# Nanobody edits at the interface with FliW

An aromatic side chain marks this site on FliW, a flagellar assembly factor from Niallia: a phenylalanine on a strand near the C-terminus, with hydrophobic and charged loop residues nearby. Every structure and outcome described here was computed, and no binding was measured.

Target sequence: MEIKTKFHGNVAIEKDKIIRFEQGLPGFEEEKEFYILPLEGGADLFVLQSVATPSLAFVMIDPFLYFKEYAVKIPEDVKELLNIQDTKEVVIFSLLTIKEELKSITANLQGPIVINDRLKRGKQVILVDSDYQTKHELFLFKEQKEGSK

Starting nanobody: QVQLVESGGGSVQAGGSLRLSCAASGQTSSILIMGWFRQAPGKEREGVAALLVALGITYYADSVKGRFTVSLDNAKNTVYLQMNSLKPEDTALYYCAAPTPKKRSLSELLEFNYWGQGTQVTVSA

Residues are numbered sequentially along each chain, not by an antibody scheme. Each variant was built on and compared with the template, the best nanobody up to that point.

## Y59R and L109T

In the binder's CDR2, Y59 lay against target E101, L102, K103 and F141, while L109 in CDR3 touched target E137 and L138. With both replaced, the modelled interaction got stronger, and this variant became the template. Both new residues kept those partners, and R59 added a hydrogen bond to the target's E100 backbone. Arginine may suit this acidic loop, but neither edit was tested alone.

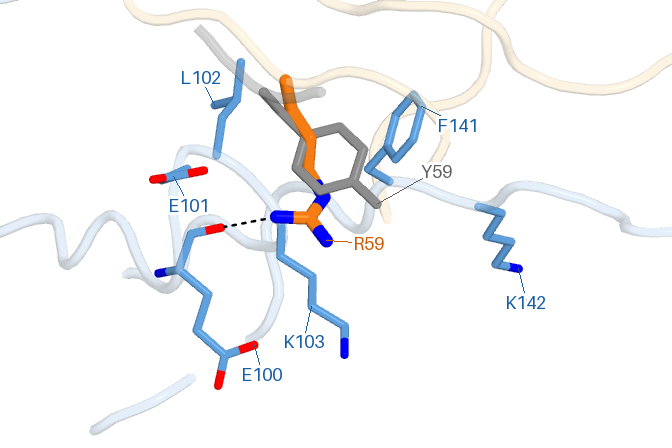
Y59R beside target E100, E101 and F141, with the old side chain gray, the new one orange and target residues blue. Here and below, any dashes link polar atoms that lie close in one sampled model; the text goes by what most predictions agree on, which may be fewer bonds.

## L32K

Lysine replaced L32 of CDR1, which had rested on target L45. The variant was expected to be a far weaker binder. K32 only grazed target G41, suggesting that a useful hydrophobic contact had been exchanged for an unpartnered charge.

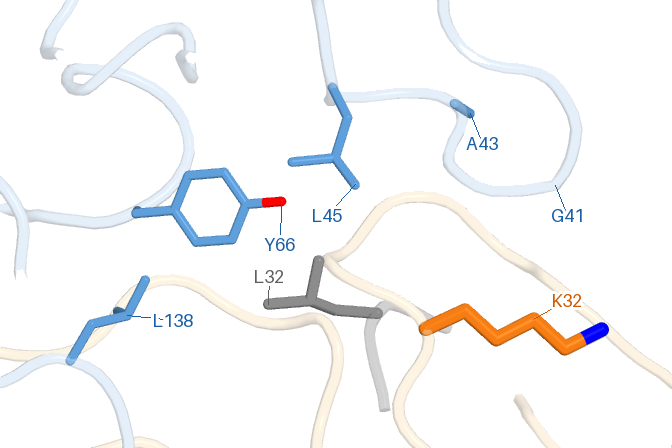
L32K near target G41 and L45.

## I33Y

The neighbouring I33, which contacted target F139, became tyrosine. The modelled interaction got much weaker, although Y33 reached target L102, I105, F139 and F141 and hydrogen-bonded to the L102 backbone. The ring may have been too bulky to fit without strain.

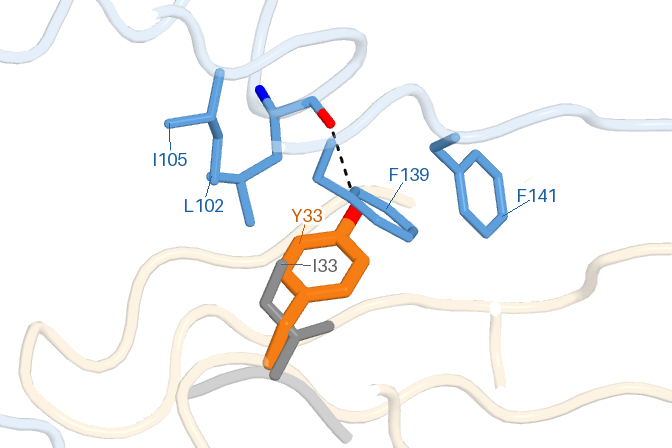
I33Y with target L102, I105, F139 and F141.

## I33L

Leucine was also tried in place of I33, against target F139. Predicted binding was essentially unchanged, and I33 stayed. L33 touched target L102 as well as F139, consistent with a space that accepts aliphatic side chains of this size.

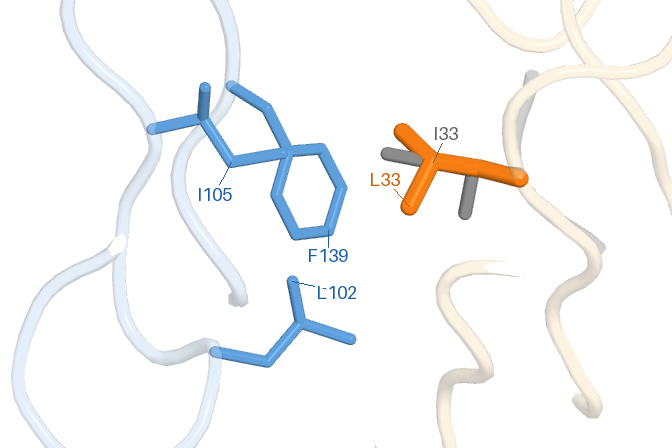
I33L with target L102 and F139.

## P101T

P101 in CDR3, which only brushed target L65, was changed to threonine. The modelled interaction held steady, and the edit was not kept. T101 was equally peripheral, which probably explains the indifference.

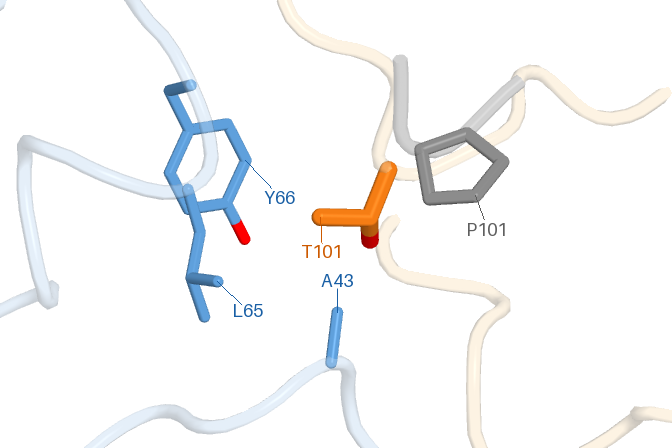
P101T near target L65 and Y66.

## I33F

Phenylalanine took the place of I33, the binder's contact with target F139. A much weaker binder was predicted. F33 still met F139, while binder T109 lost target L138. Alongside the tyrosine and leucine results, this suggested that aromatic bulk fitted poorly at position 33.

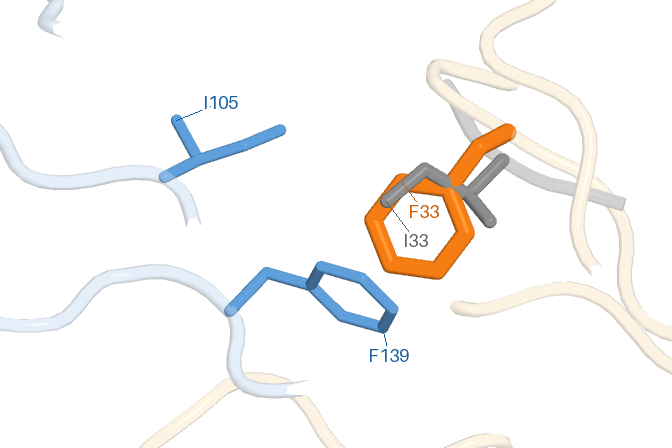
I33F with target I105 and F139.

## R104I

R104 in CDR3, whose main chain hydrogen-bonded to those of target Y66 and K68, became isoleucine. The modelled interaction strengthened, and the edit entered the template. I104 preserved both bonds and added contact with target F67, while binder K103 gained target Y66 and F67. Covering the aromatic ring with a nonpolar side chain was the likely benefit.

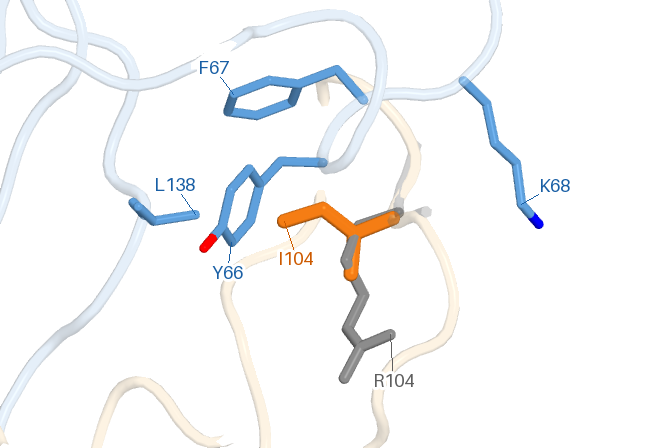
R104I beside target Y66, F67 and K68.

## K103R

Binder K103 hydrogen-bonded to the target's F64 backbone and lay along L65, Y66 and F67. Substituting arginine left predicted binding about the same, so lysine remained. R103 lost the hydrogen bond but touched target K68, changes that may have offset each other.

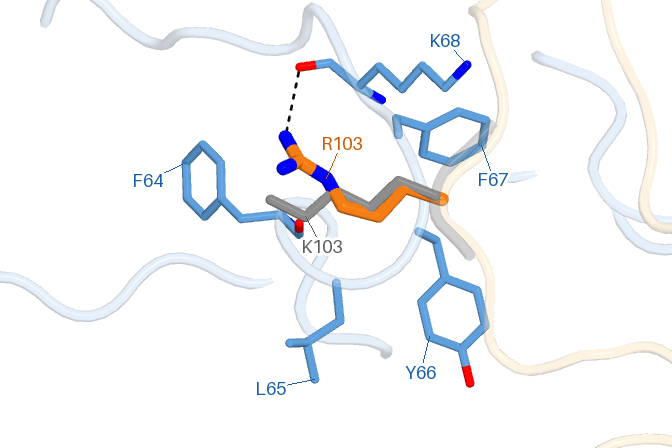
K103R along target F64 to K68.

## L51F

L51 in CDR2, in marginal contact with target L102, was enlarged to phenylalanine. The modelled interaction got weaker. F51 hardly engaged the target either, and binder A61 and D62 lost contacts with target E143, so the ring may have acted indirectly by disturbing the nanobody's own packing.

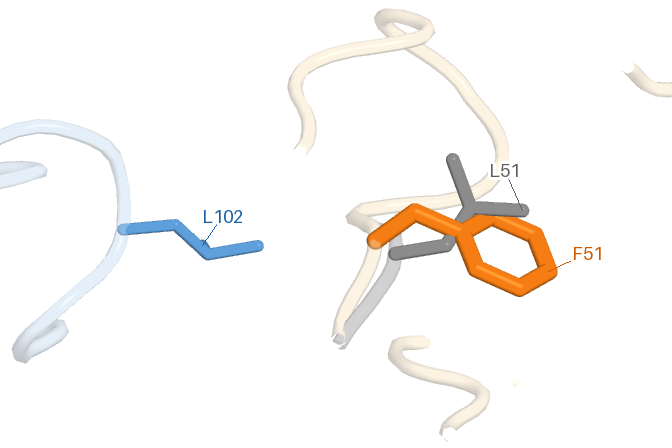
L51F near target L102.

## L106K

Lysine was introduced at L106 in CDR3, which had sat against target F67 and Y132. The result was expected to be a far weaker binder. No reliable binding arrangement emerged, so new contacts could not be assigned; the cost of burying a charge between aromatic residues is a plausible cause.

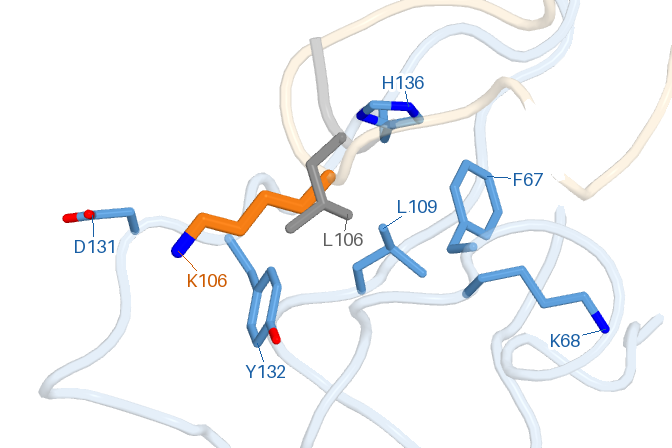
L106K with target F67, Y132 and H136.

## L52I

L52 in CDR2, nestled among target I98, L102 and I105, was exchanged for its isomer. The modelled interaction weakened sharply. I52 lost target L102, the nanobody shifted, and binder R59 left target E101, K103 and F141. Branching closer to the backbone apparently did not match this hydrophobic cluster.

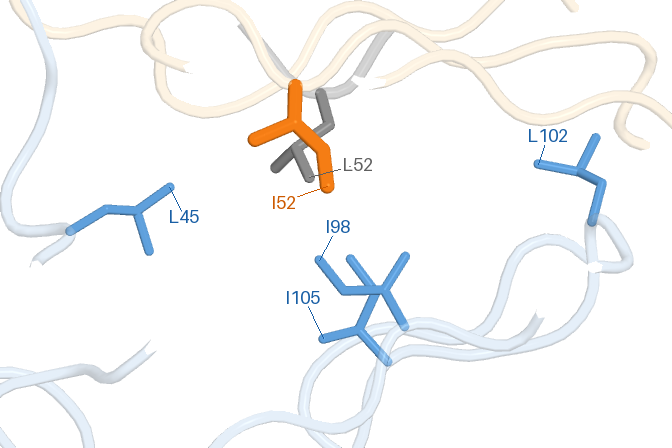
L52I among target I98, L102 and I105.

## A54R

Arginine replaced the small A54 of CDR2, which touched target L39. Predicted binding got weaker, even though R54 retained L39 and both contacted target G41 and hydrogen-bonded to its backbone. The contacts did not explain the loss.

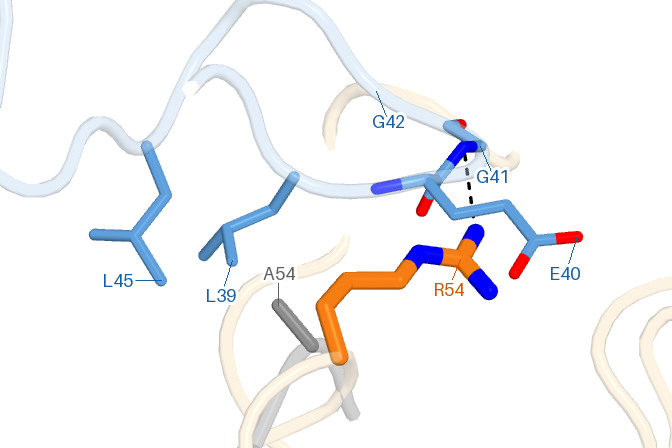
A54R beside target L39 and G41.

## I104L

Binder I104, lying on target F67 and paired through its backbone with Y66 and K68, became leucine. The modelled interaction was about as strong as before, and isoleucine was retained. L104 made the same contacts, suggesting that branching mattered less here than at position 52.

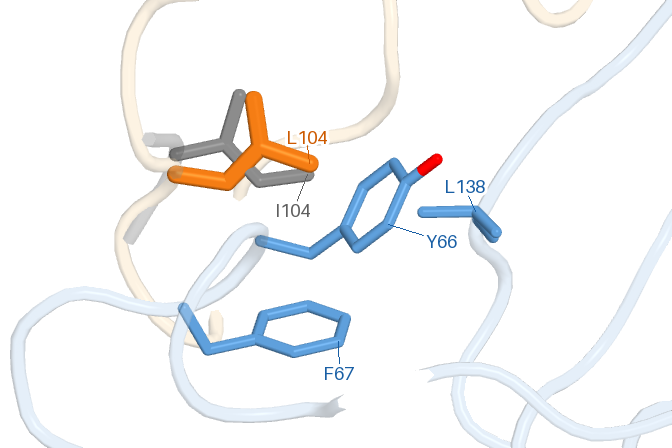
I104L beside target Y66 and F67.

## I57M

I57 in CDR2 leaned on target I98. Changing it to methionine made little difference to predicted binding, and the template stood. M57 kept that contact, so either nonpolar chain seemed adequate.

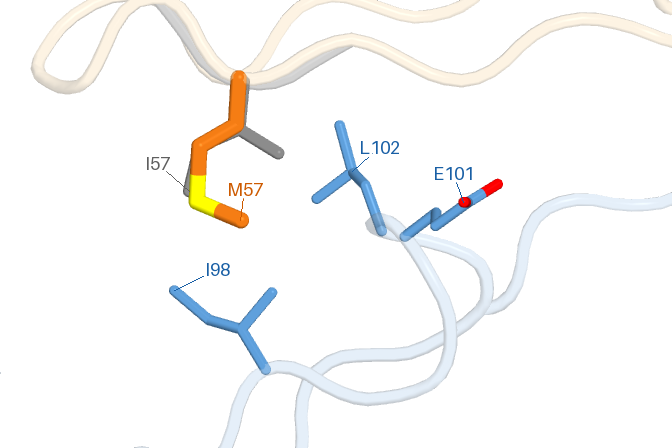
I57M near target I98 and E101.

## P99L

P99 in CDR3, which had no consistent target partner, was changed to leucine. This variant was expected to be a stronger binder and became the template. L99 reached target F139, while binder I57 gained target E101 and binder P101 gained target Y66. The added hydrophobic contact probably helped, though removing proline may also have let the loop settle differently.

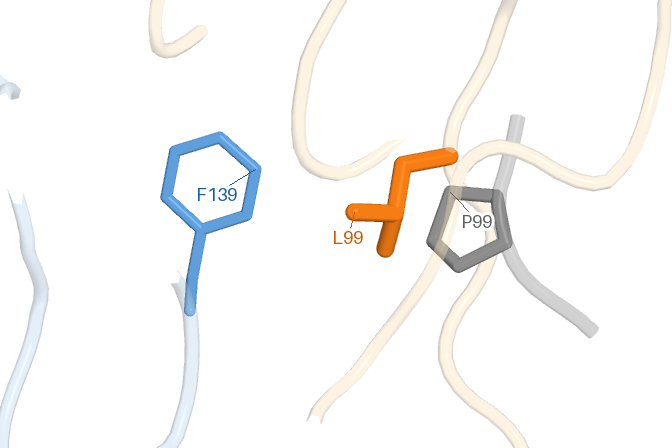
P99L with target F139.

## L99Y

The new L99, resting on target F139, was replaced by tyrosine. The modelled interaction weakened. Y99 lost F139 and scarcely reached target Y66, and hydrogen bonds gained elsewhere apparently did not compensate. The ring may not have fitted where leucine did.

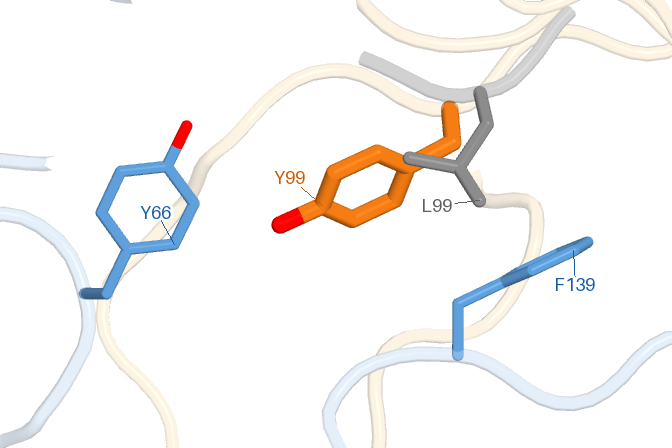
L99Y with target Y66 and F139.

## L106I

Binder L106 now contacted target F67, E69, Y132 and H136, with backbone hydrogen bonds to E69 and H136. With isoleucine there, predicted binding stayed level, and the edit was not adopted. I106 lost both bonds but still touched F67, Y132 and H136, implying, together with L106K, that nonpolar packing mattered most.

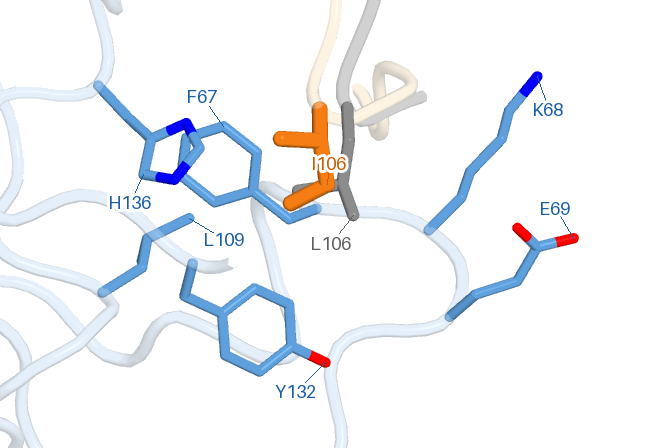
L106I with target F67, E69, Y132 and H136.

## The design carrying Y59R, P99L, R104I and L109T

The best design combined these four edits. It was expected to be a far stronger binder than the starting nanobody, and its interface was predicted with confidence.

Final sequence: QVQLVESGGGSVQAGGSLRLSCAASGQTSSILIMGWFRQAPGKEREGVAALLVALGITRYADSVKGRFTVSLDNAKNTVYLQMNSLKPEDTALYYCAALTPKKISLSETLEFNYWGQGTQVTVSA

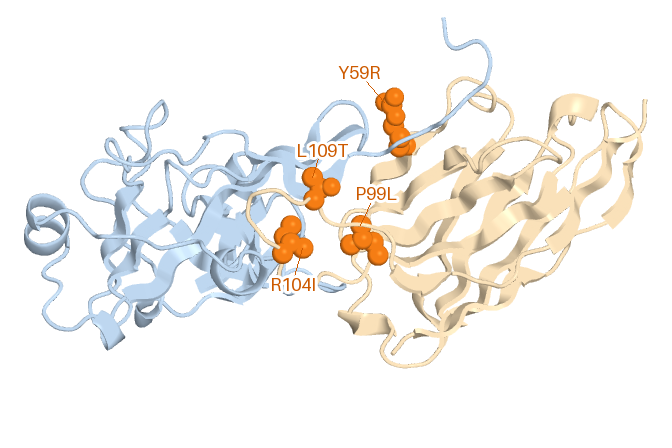
The final complex, with FliW pale blue, the nanobody pale orange and the edited side chains as orange spheres.

## What the predictions favored

The predictions favored aliphatic side chains against FliW's aromatic residues. In CDR3, this meant leucine at 99 on target F139, isoleucine or leucine at 104 on target F67, and either at 106 against target F67 and Y132. Backbone pairing of binder 104 with target Y66 and K68, and of binder L110 with target L138, accompanied this packing.

In CDR1 and CDR2, they favored leucine at 32 on target L45, isoleucine or leucine at 33 on target F139, leucine at 52 beside target I98 and L102, and alanine over arginine at 54. Arginine at 59, facing the target's acidic loop, was favored jointly with threonine at 109. Binder positions 57, 101 and 103 tolerated the replacements tried.

The predictions argued against lysine at binder positions 32 and 106, aromatic rings at 33, 51 and 99, and isoleucine at 52. On this surface, a well-matched shape appeared to matter more than additional contacts.